The target was a TonB-dependent receptor from Flavobacterium.

Target sequence: MKKIISLFFCHLAILSFGQEAATKSKVIRGFVFDNSYYASIPLPAVEIPIEIIGMERKTKTDNDGKFEIEAKEGDVLIIHDAFIKTQKILITDKNCYEINLGTVIESYPIYFQSKKVARQNSRYYRKLVKKVMKKIESGFYNCLD

Starting minibinder sequence: MSLEYFLLKLSIYIKKFGEDELEEVKKIMKEGIEKAIKEHNIPEEKAKEIKELLENPNYDNFEKIYEILAEFAQ

This is the structural model for those sequences.
Amino acid sequence: MKKIISLFFCHLAILSFGQEAATKSKVIRGFVFDNSYYASIPLPAVEIPIEIIGMERKTKTDNDGKFEIEAKEGDVLIIHDAFIKTQKILITDKNCYEINLGTVIESYPIYFQSKKVARQNSRYYRKLVKKVMKKIESGFYNCLD
Amino acid sequence: MSLEYFLLKLSIYIKKFGEDELEEVKKIMKEGIEKAIKEHNIPEEKAKEIKELLENPNYDNFEKIYEILAEFAQ
């Protein structure tokens, strides 16, 4: 009888703790931009890894610079990749985050050095700017609801 | 980062390196290129060619590396 009561009490304590943890977790979303190009508009950071410090939970931004990840208030996101200054973002009661990346070197205008480099960069840049302008106009990047 | 986004960033660093040849900029480019080879599954023959160019990490060789990687960009 005492052993059964003790096991039941431990079971109730586990359930109570689990309910509290579940009510704090939420899905957050955000948009990541790279301003290092001195473009007329900020450009989305594509396929940038996003992780929660101290956890194995991670994601990447999509072709629009958008991400979603399950997190709770007090978690810290970390963003780091090649050429990107490491950035940490504290998760608050907000559900949407607008993130502007820092760069390792000074930002300056896009410059094309050779014909082949110019063709590749110009095609990618023009395609991206055209898409981003349309999405800005439609309110796609709006965190304010 | 996507390979196209990586290449756009790399071109900026190559330009900076061509202006001032800072060792920090060279190091950042070498590390970024090595990471990109792994992440974008660059064929071993091309990865070897890139690594050979990195043995002499000068401006001309960084431009050649850019052109090799650009063959795999969409």

All structures and effects described here were predicted by a model, and real binding may differ.

Our model estimated that K15S boosted binding. In the binder's first helix, Lys15 had rested against target Tyr108. The shorter serine met target Pro109 and hydrogen-bonded to Gln113, while binder Ile12 and Lys16 also reached that proline, and Lys16 bonded to target Ser107. Removing bulk probably let this target loop settle closer. The variant became the working design.

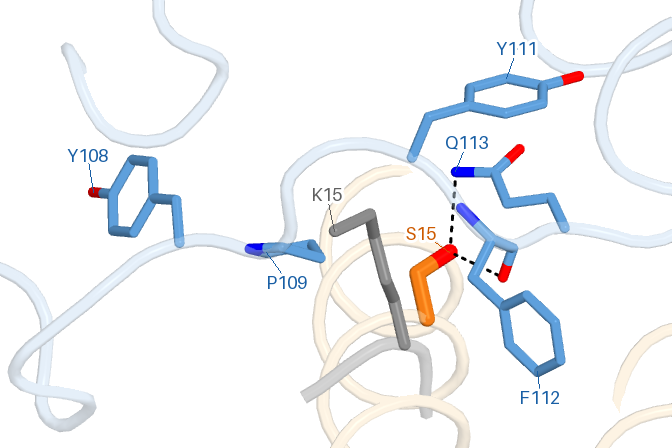
K15S, with the old side chain gray, the new one orange, and target residues including Tyr108, Pro109 and Gln113 blue. Here and below, any dashes link polar atoms that lie close in one sampled model; only those that persist from model to model count as bonds in the text.

In silico, Y5T+L7H+L10Y+Y59F sharply lowered affinity. No reliable pose emerged. Binder Tyr5 had bonded to target Asp34 and lain against Ala45, Val46 and Ile48, while binder Leu10 had touched target Phe83. Disturbing either patch could have been responsible.

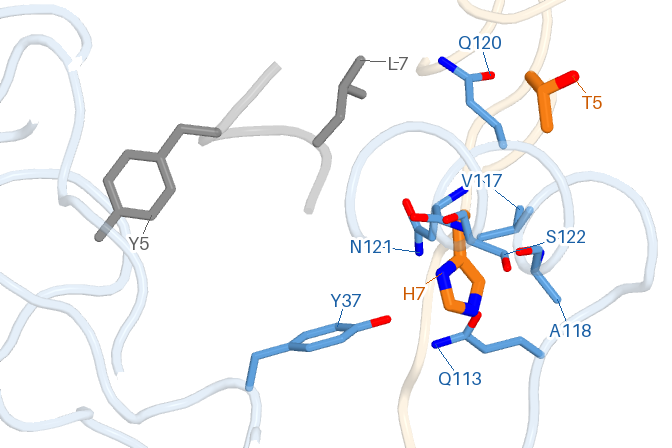
Y5T and L7H overlaid on the earlier pose, with target Tyr37, Val117 and Asn121.

As for Y66H, predicted affinity stayed about the same, and the mutation was not kept. In the binder's fourth helix, histidine preserved the contact with target Val117 but gave up Gln120 and the hydrogen bond to Asn121, suggesting that this bond was dispensable.

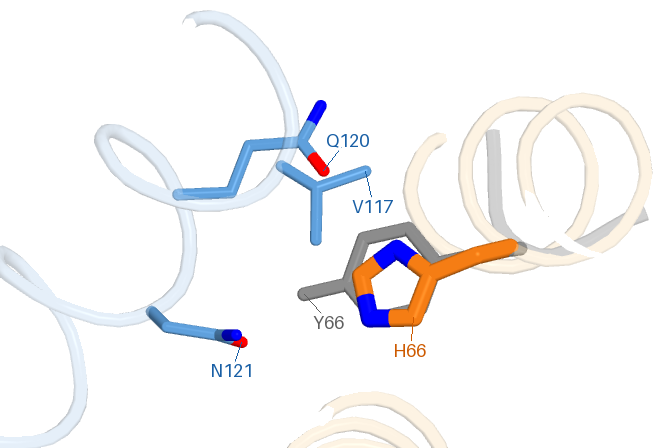
Y66H beside target Val117, Gln120 and Asn121.

The model estimated that E19L diminished binding. Glu19, in the binder's first helix, had accepted a hydrogen bond from the backbone of target Ile110. Leucine lay against target Tyr108 and Pro109 but could make no such bond, and neighboring binder residues lost contacts with the loop. A greasy side chain seemed ill suited here.

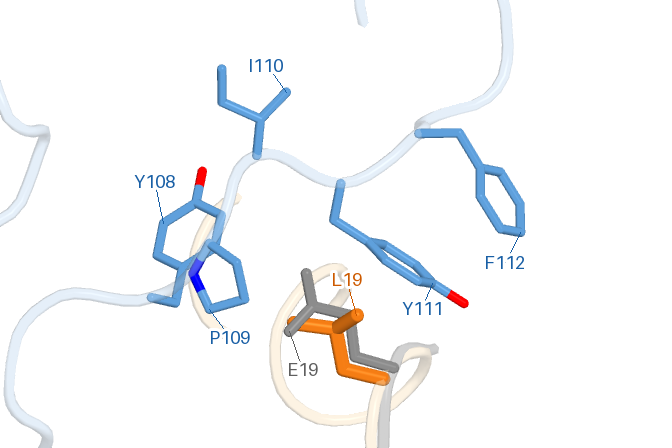
E19L with the target loop from Tyr108 to Phe112.

In silico, M1F greatly reduced affinity, leaving no trustworthy pose. The binder's terminal Met1 had made backbone hydrogen bonds to target Glu47 and Asp81 while nestling against Ile48 and Ile84. A rigid ring may not have fitted where flexible methionine did.

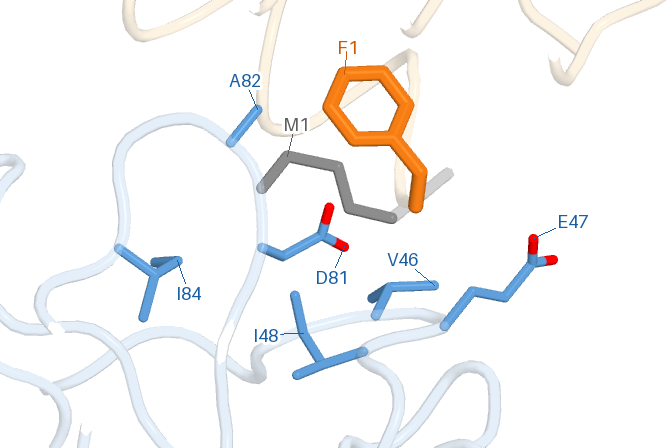
M1F superimposed on the earlier pose, near target Glu47, Ile48, Asp81 and Ile84.

With I28L, computed affinity was essentially unchanged. Either isomer, projecting from the binder's second helix, covered target Phe83 and Val104, so this hydrophobic patch appeared indifferent to where the side chain branched. The working design kept isoleucine.

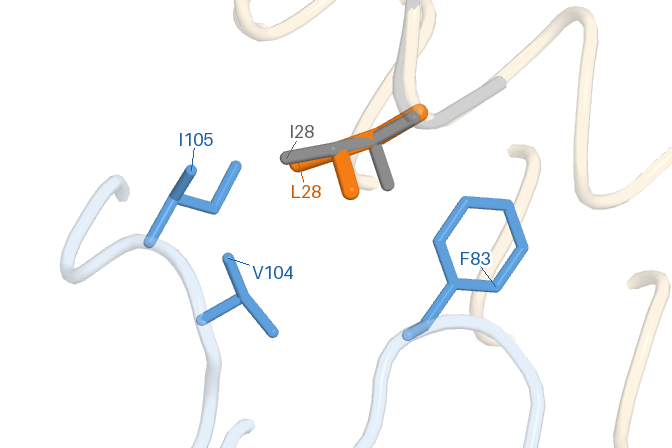
I28L against target Phe83, Val104 and Ile105.

Our model estimated that E19Q did not appreciably change binding, and it was set aside. Glutamine touched target Ile110 without glutamate's hydrogen bond, and binder Ser15 lost its bond to target Gln113. Neither bond looked essential, then. Given the leucine result, polarity at binder position 19 may have mattered more than charge.

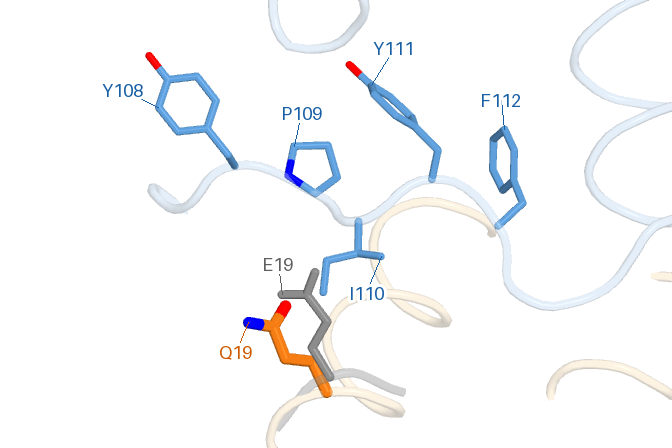
E19Q alongside target Pro109, Ile110 and Tyr111.

In silico, Y66N lowered affinity. Asparagine only grazed target Gln120, abandoning Val117 and Asn121, and the binder's first helix loosened its hold on target Pro109. Since histidine had been tolerated, a ring reaching target Val117 was plausibly the useful feature.

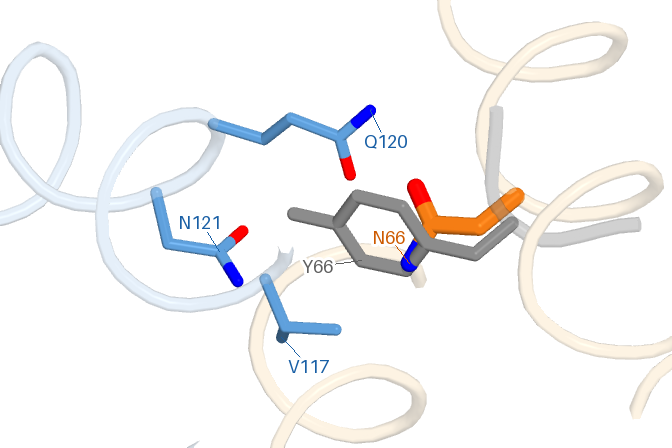
Y66N facing target Val117, Gln120 and Asn121.

For S2A+Y5Q+S11G+E67M, the prediction was weaker affinity. Binder Ala2 kept its backbone pairing with target Val46, and binder Met67 gained packing against target Lys116 and Val117. However, binder Gln5 traded tyrosine's broad packing and bond to target Asp34 for backbone bonds to Pro44 and Val46, while glycine removed the Ser11 hydroxyl that had engaged target Asn121. The losses apparently outweighed the gains.

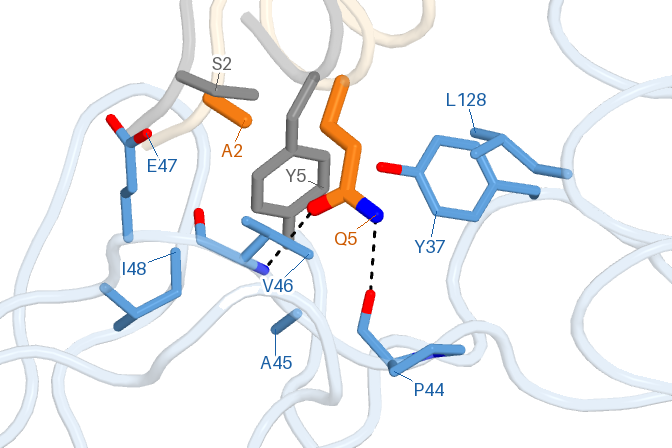
Y5Q and S2A with target Pro44, Val46, Glu47 and Ile48.

The model estimated that Y5F+S11G+Y59F+E67R severely diminished binding. The binder could not be placed with confidence. It lacked the hydroxyls through which its Tyr5 and Ser11 had bonded to target Asp34 and Asn121, a possible cause, although no mutation was tested separately.

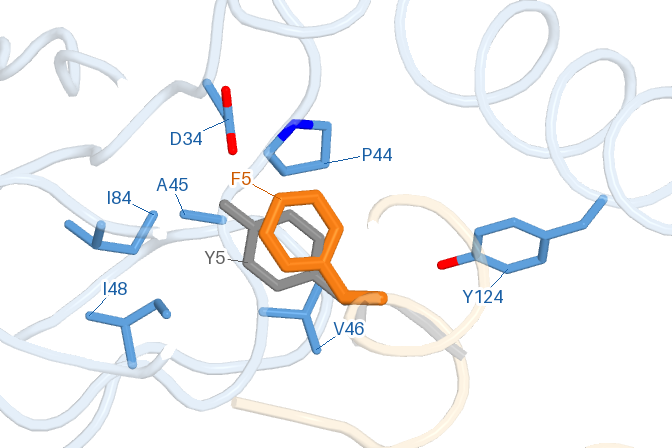
Y5F laid over the earlier pose, beside target Asp34, Val46 and Ile48.

In silico, M1I+E4D+L8M+E63S cut affinity substantially. The binder's Ile1 kept the backbone bonds but missed target Ile84, its Met8 no longer touched target Asn121, and its Ser63 lost glutamate's hydrogen bonds to target Ser114. Binder Asp4 still met target Tyr124. With losses so scattered, no single culprit stood out.

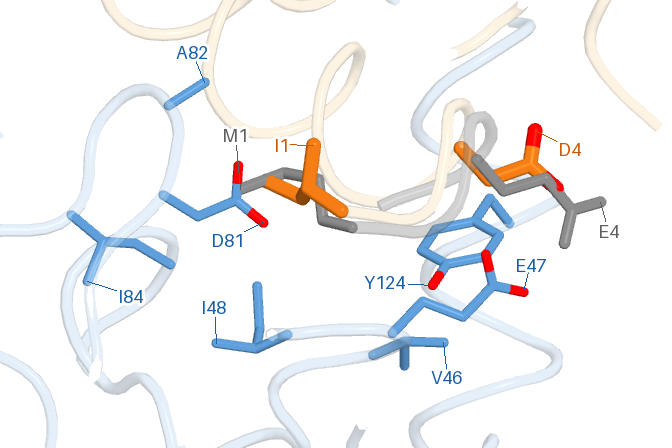
M1I and E4D with target Glu47, Asp81, Ile84 and Tyr124.

As for Y5R+S11T+M29W+E63H, predicted affinity was much weaker. Without a dependable pose, the contacts could not explain why, though this variant again replaced binder Tyr5, putting a charge against a largely nonpolar patch.

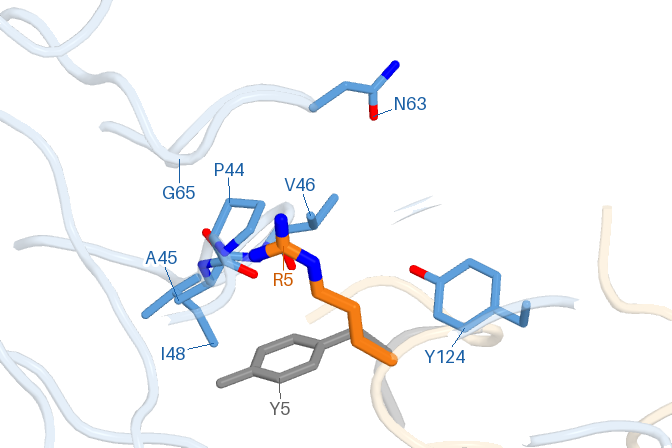
Y5R placed on the earlier pose, near target Ala45, Val46 and Ile48.

Our model estimated that E4D+I12M+Y13I+E19D reduced binding. Along the binder's first helix, Met12 lost target Pro109, and Ile13 stayed on target Phe83 and Ile105 but lacked tyrosine's hydrogen bonds and its reach to Val104. Binder Asp19 made no stable contact, perhaps being too short. Together these changes seemed to loosen the grip on the target loop.

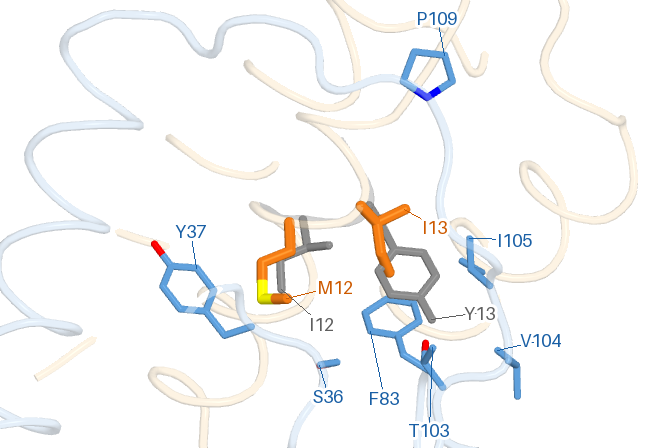
I12M and Y13I among target Tyr37, Phe83, Ile105 and Pro109.

In silico, Y5I drastically lowered affinity, and no convincing complex formed. This mutation isolated binder position 5 and showed that hydrophobicity alone was insufficient in the model. Branched isoleucine presumably could replace neither the flat ring against target Ala45, Val46 and Ile48 nor the hydroxyl directed at Asp34.

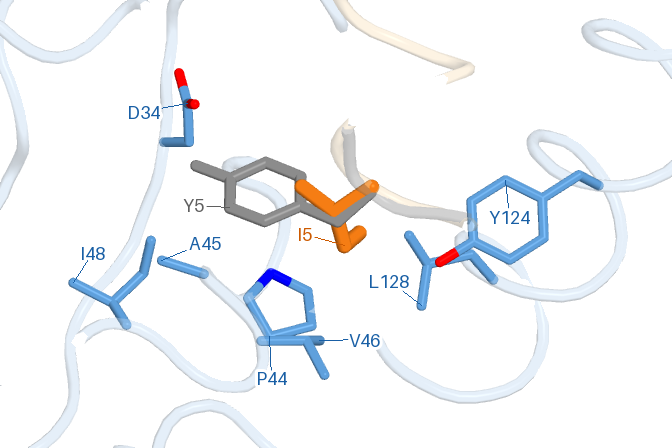
Y5I overlaid on the earlier pose, with target Asp34, Ala45, Val46 and Ile48.

With K9Q+Y13W+Y66I+E67Y, computed affinity fell steeply. Binder Lys9 had formed a salt bridge with target Asp34 and a hydrogen bond to Ser36; glutamine replaced these with an uncharged bond to Asp34. Binder Trp13 lost tyrosine's hydrogen bonds, and Ile66 fell short of target Val117. New packing of binder Tyr67 against target Lys116 evidently did not compensate.

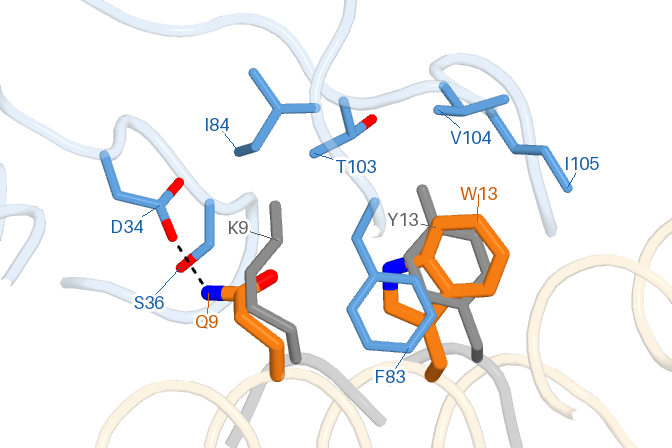
K9Q and Y13W near target Asp34, Ser36, Phe83 and Thr103.

The model estimated that I12E+Y13F+E19Q+G32A boosted binding. Binder Glu12 stayed against target Tyr37, reached Ile110 and added a hydrogen bond to Ser107 that isoleucine's side chain could not offer. Binder Phe13, despite lacking a hydroxyl, spread across target Phe83, Thr103, Val104, Ile105 and Ser107. The binder's Gln19 moved to target Tyr111, its second-helix Ala32 met target Phe83, and its Glu4 gained a salt bridge with target Lys127. Credit belonged to the set, and all four mutations entered the working design.

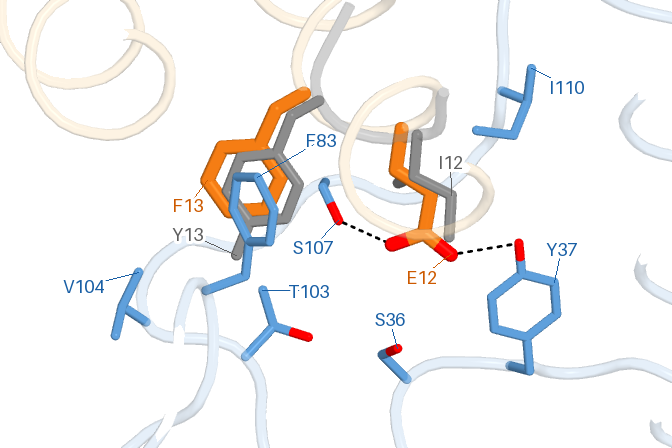
Y13F and I12E with target Tyr37, Phe83, Ser107 and Ile110.

In silico, N58S left affinity about where it was, and it was not adopted. Neither side chain in this binder loop made lasting contact with the target, and small shifts elsewhere had no evident net effect.

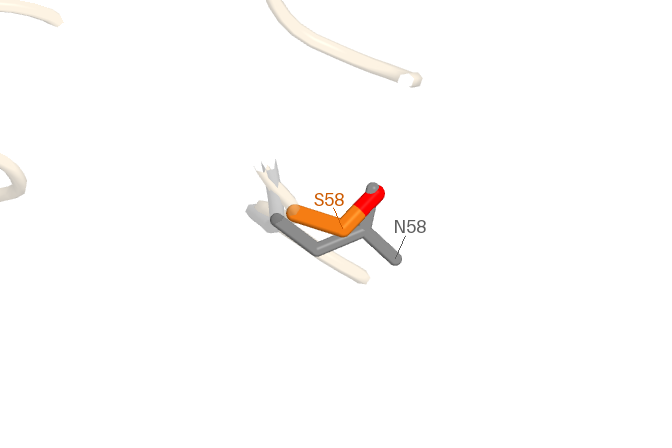
N58S, with no target residue near enough to draw.

For E4K, the prediction was weaker affinity. Lysine, early in the binder's first helix, still leaned on target Tyr124, but the salt bridge to Lys127 vanished, as did neighboring residues' packing against target Leu43 and Tyr124. Putting a positive charge near the target's lysine was the likely cause.

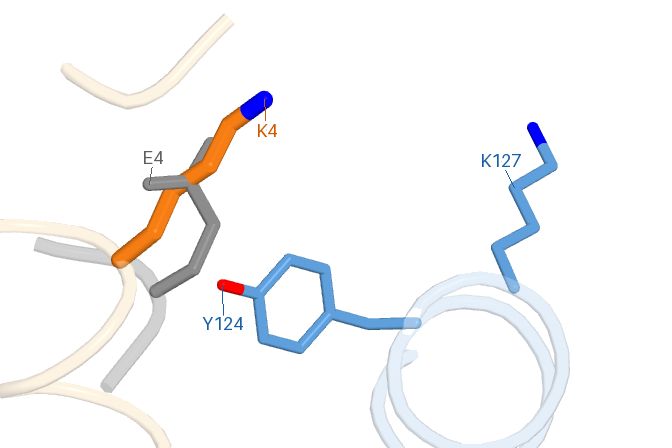
E4K beside target Tyr124 and Lys127.

The best design overall carried I12E+Y13F+K15S+E19Q+G32A and was predicted to bind far better than the starting one, with a confidently modelled interface.

Final sequence: MSLEYFLLKLSEFISKFGQDELEEVKKIMKEAIEKAIKEHNIPEEKAKEIKELLENPNYDNFEKIYEILAEFAQ

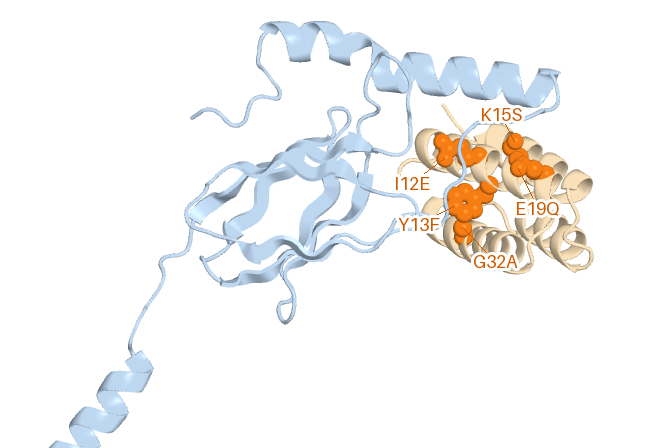
The whole final complex, with the target pale blue, the binder pale orange, and side chains that differ from the start as orange spheres.

Taken together, the predictions favored an interface carried by the binder's N-terminus and first helix. Single mutations argued for flexible Met1 beside target Ile48, acidic Glu4 opposite target Lys127, and Tyr5, with its ring on the patch around target Val46 and its hydroxyl at Asp34. They also favored a small serine at binder position 15, a long polar side chain at 19, and a ring at 66 against target Val117. Either isoleucine or leucine served at binder position 28.

With less certainty, because they changed only in groups, the predictions favored binder Leu8 against the target helix, Lys9 paired with target Asp34, Ser11 bonded to target Asn121, Glu12 reaching target Ser107, and Phe13 and Ala32 around target Phe83. The binder changes they advised against were replacing Tyr5, putting phenylalanine at position 1, reversing the charge at 4, introducing leucine at 19, and shrinking residue 66 until it no longer reached target Val117.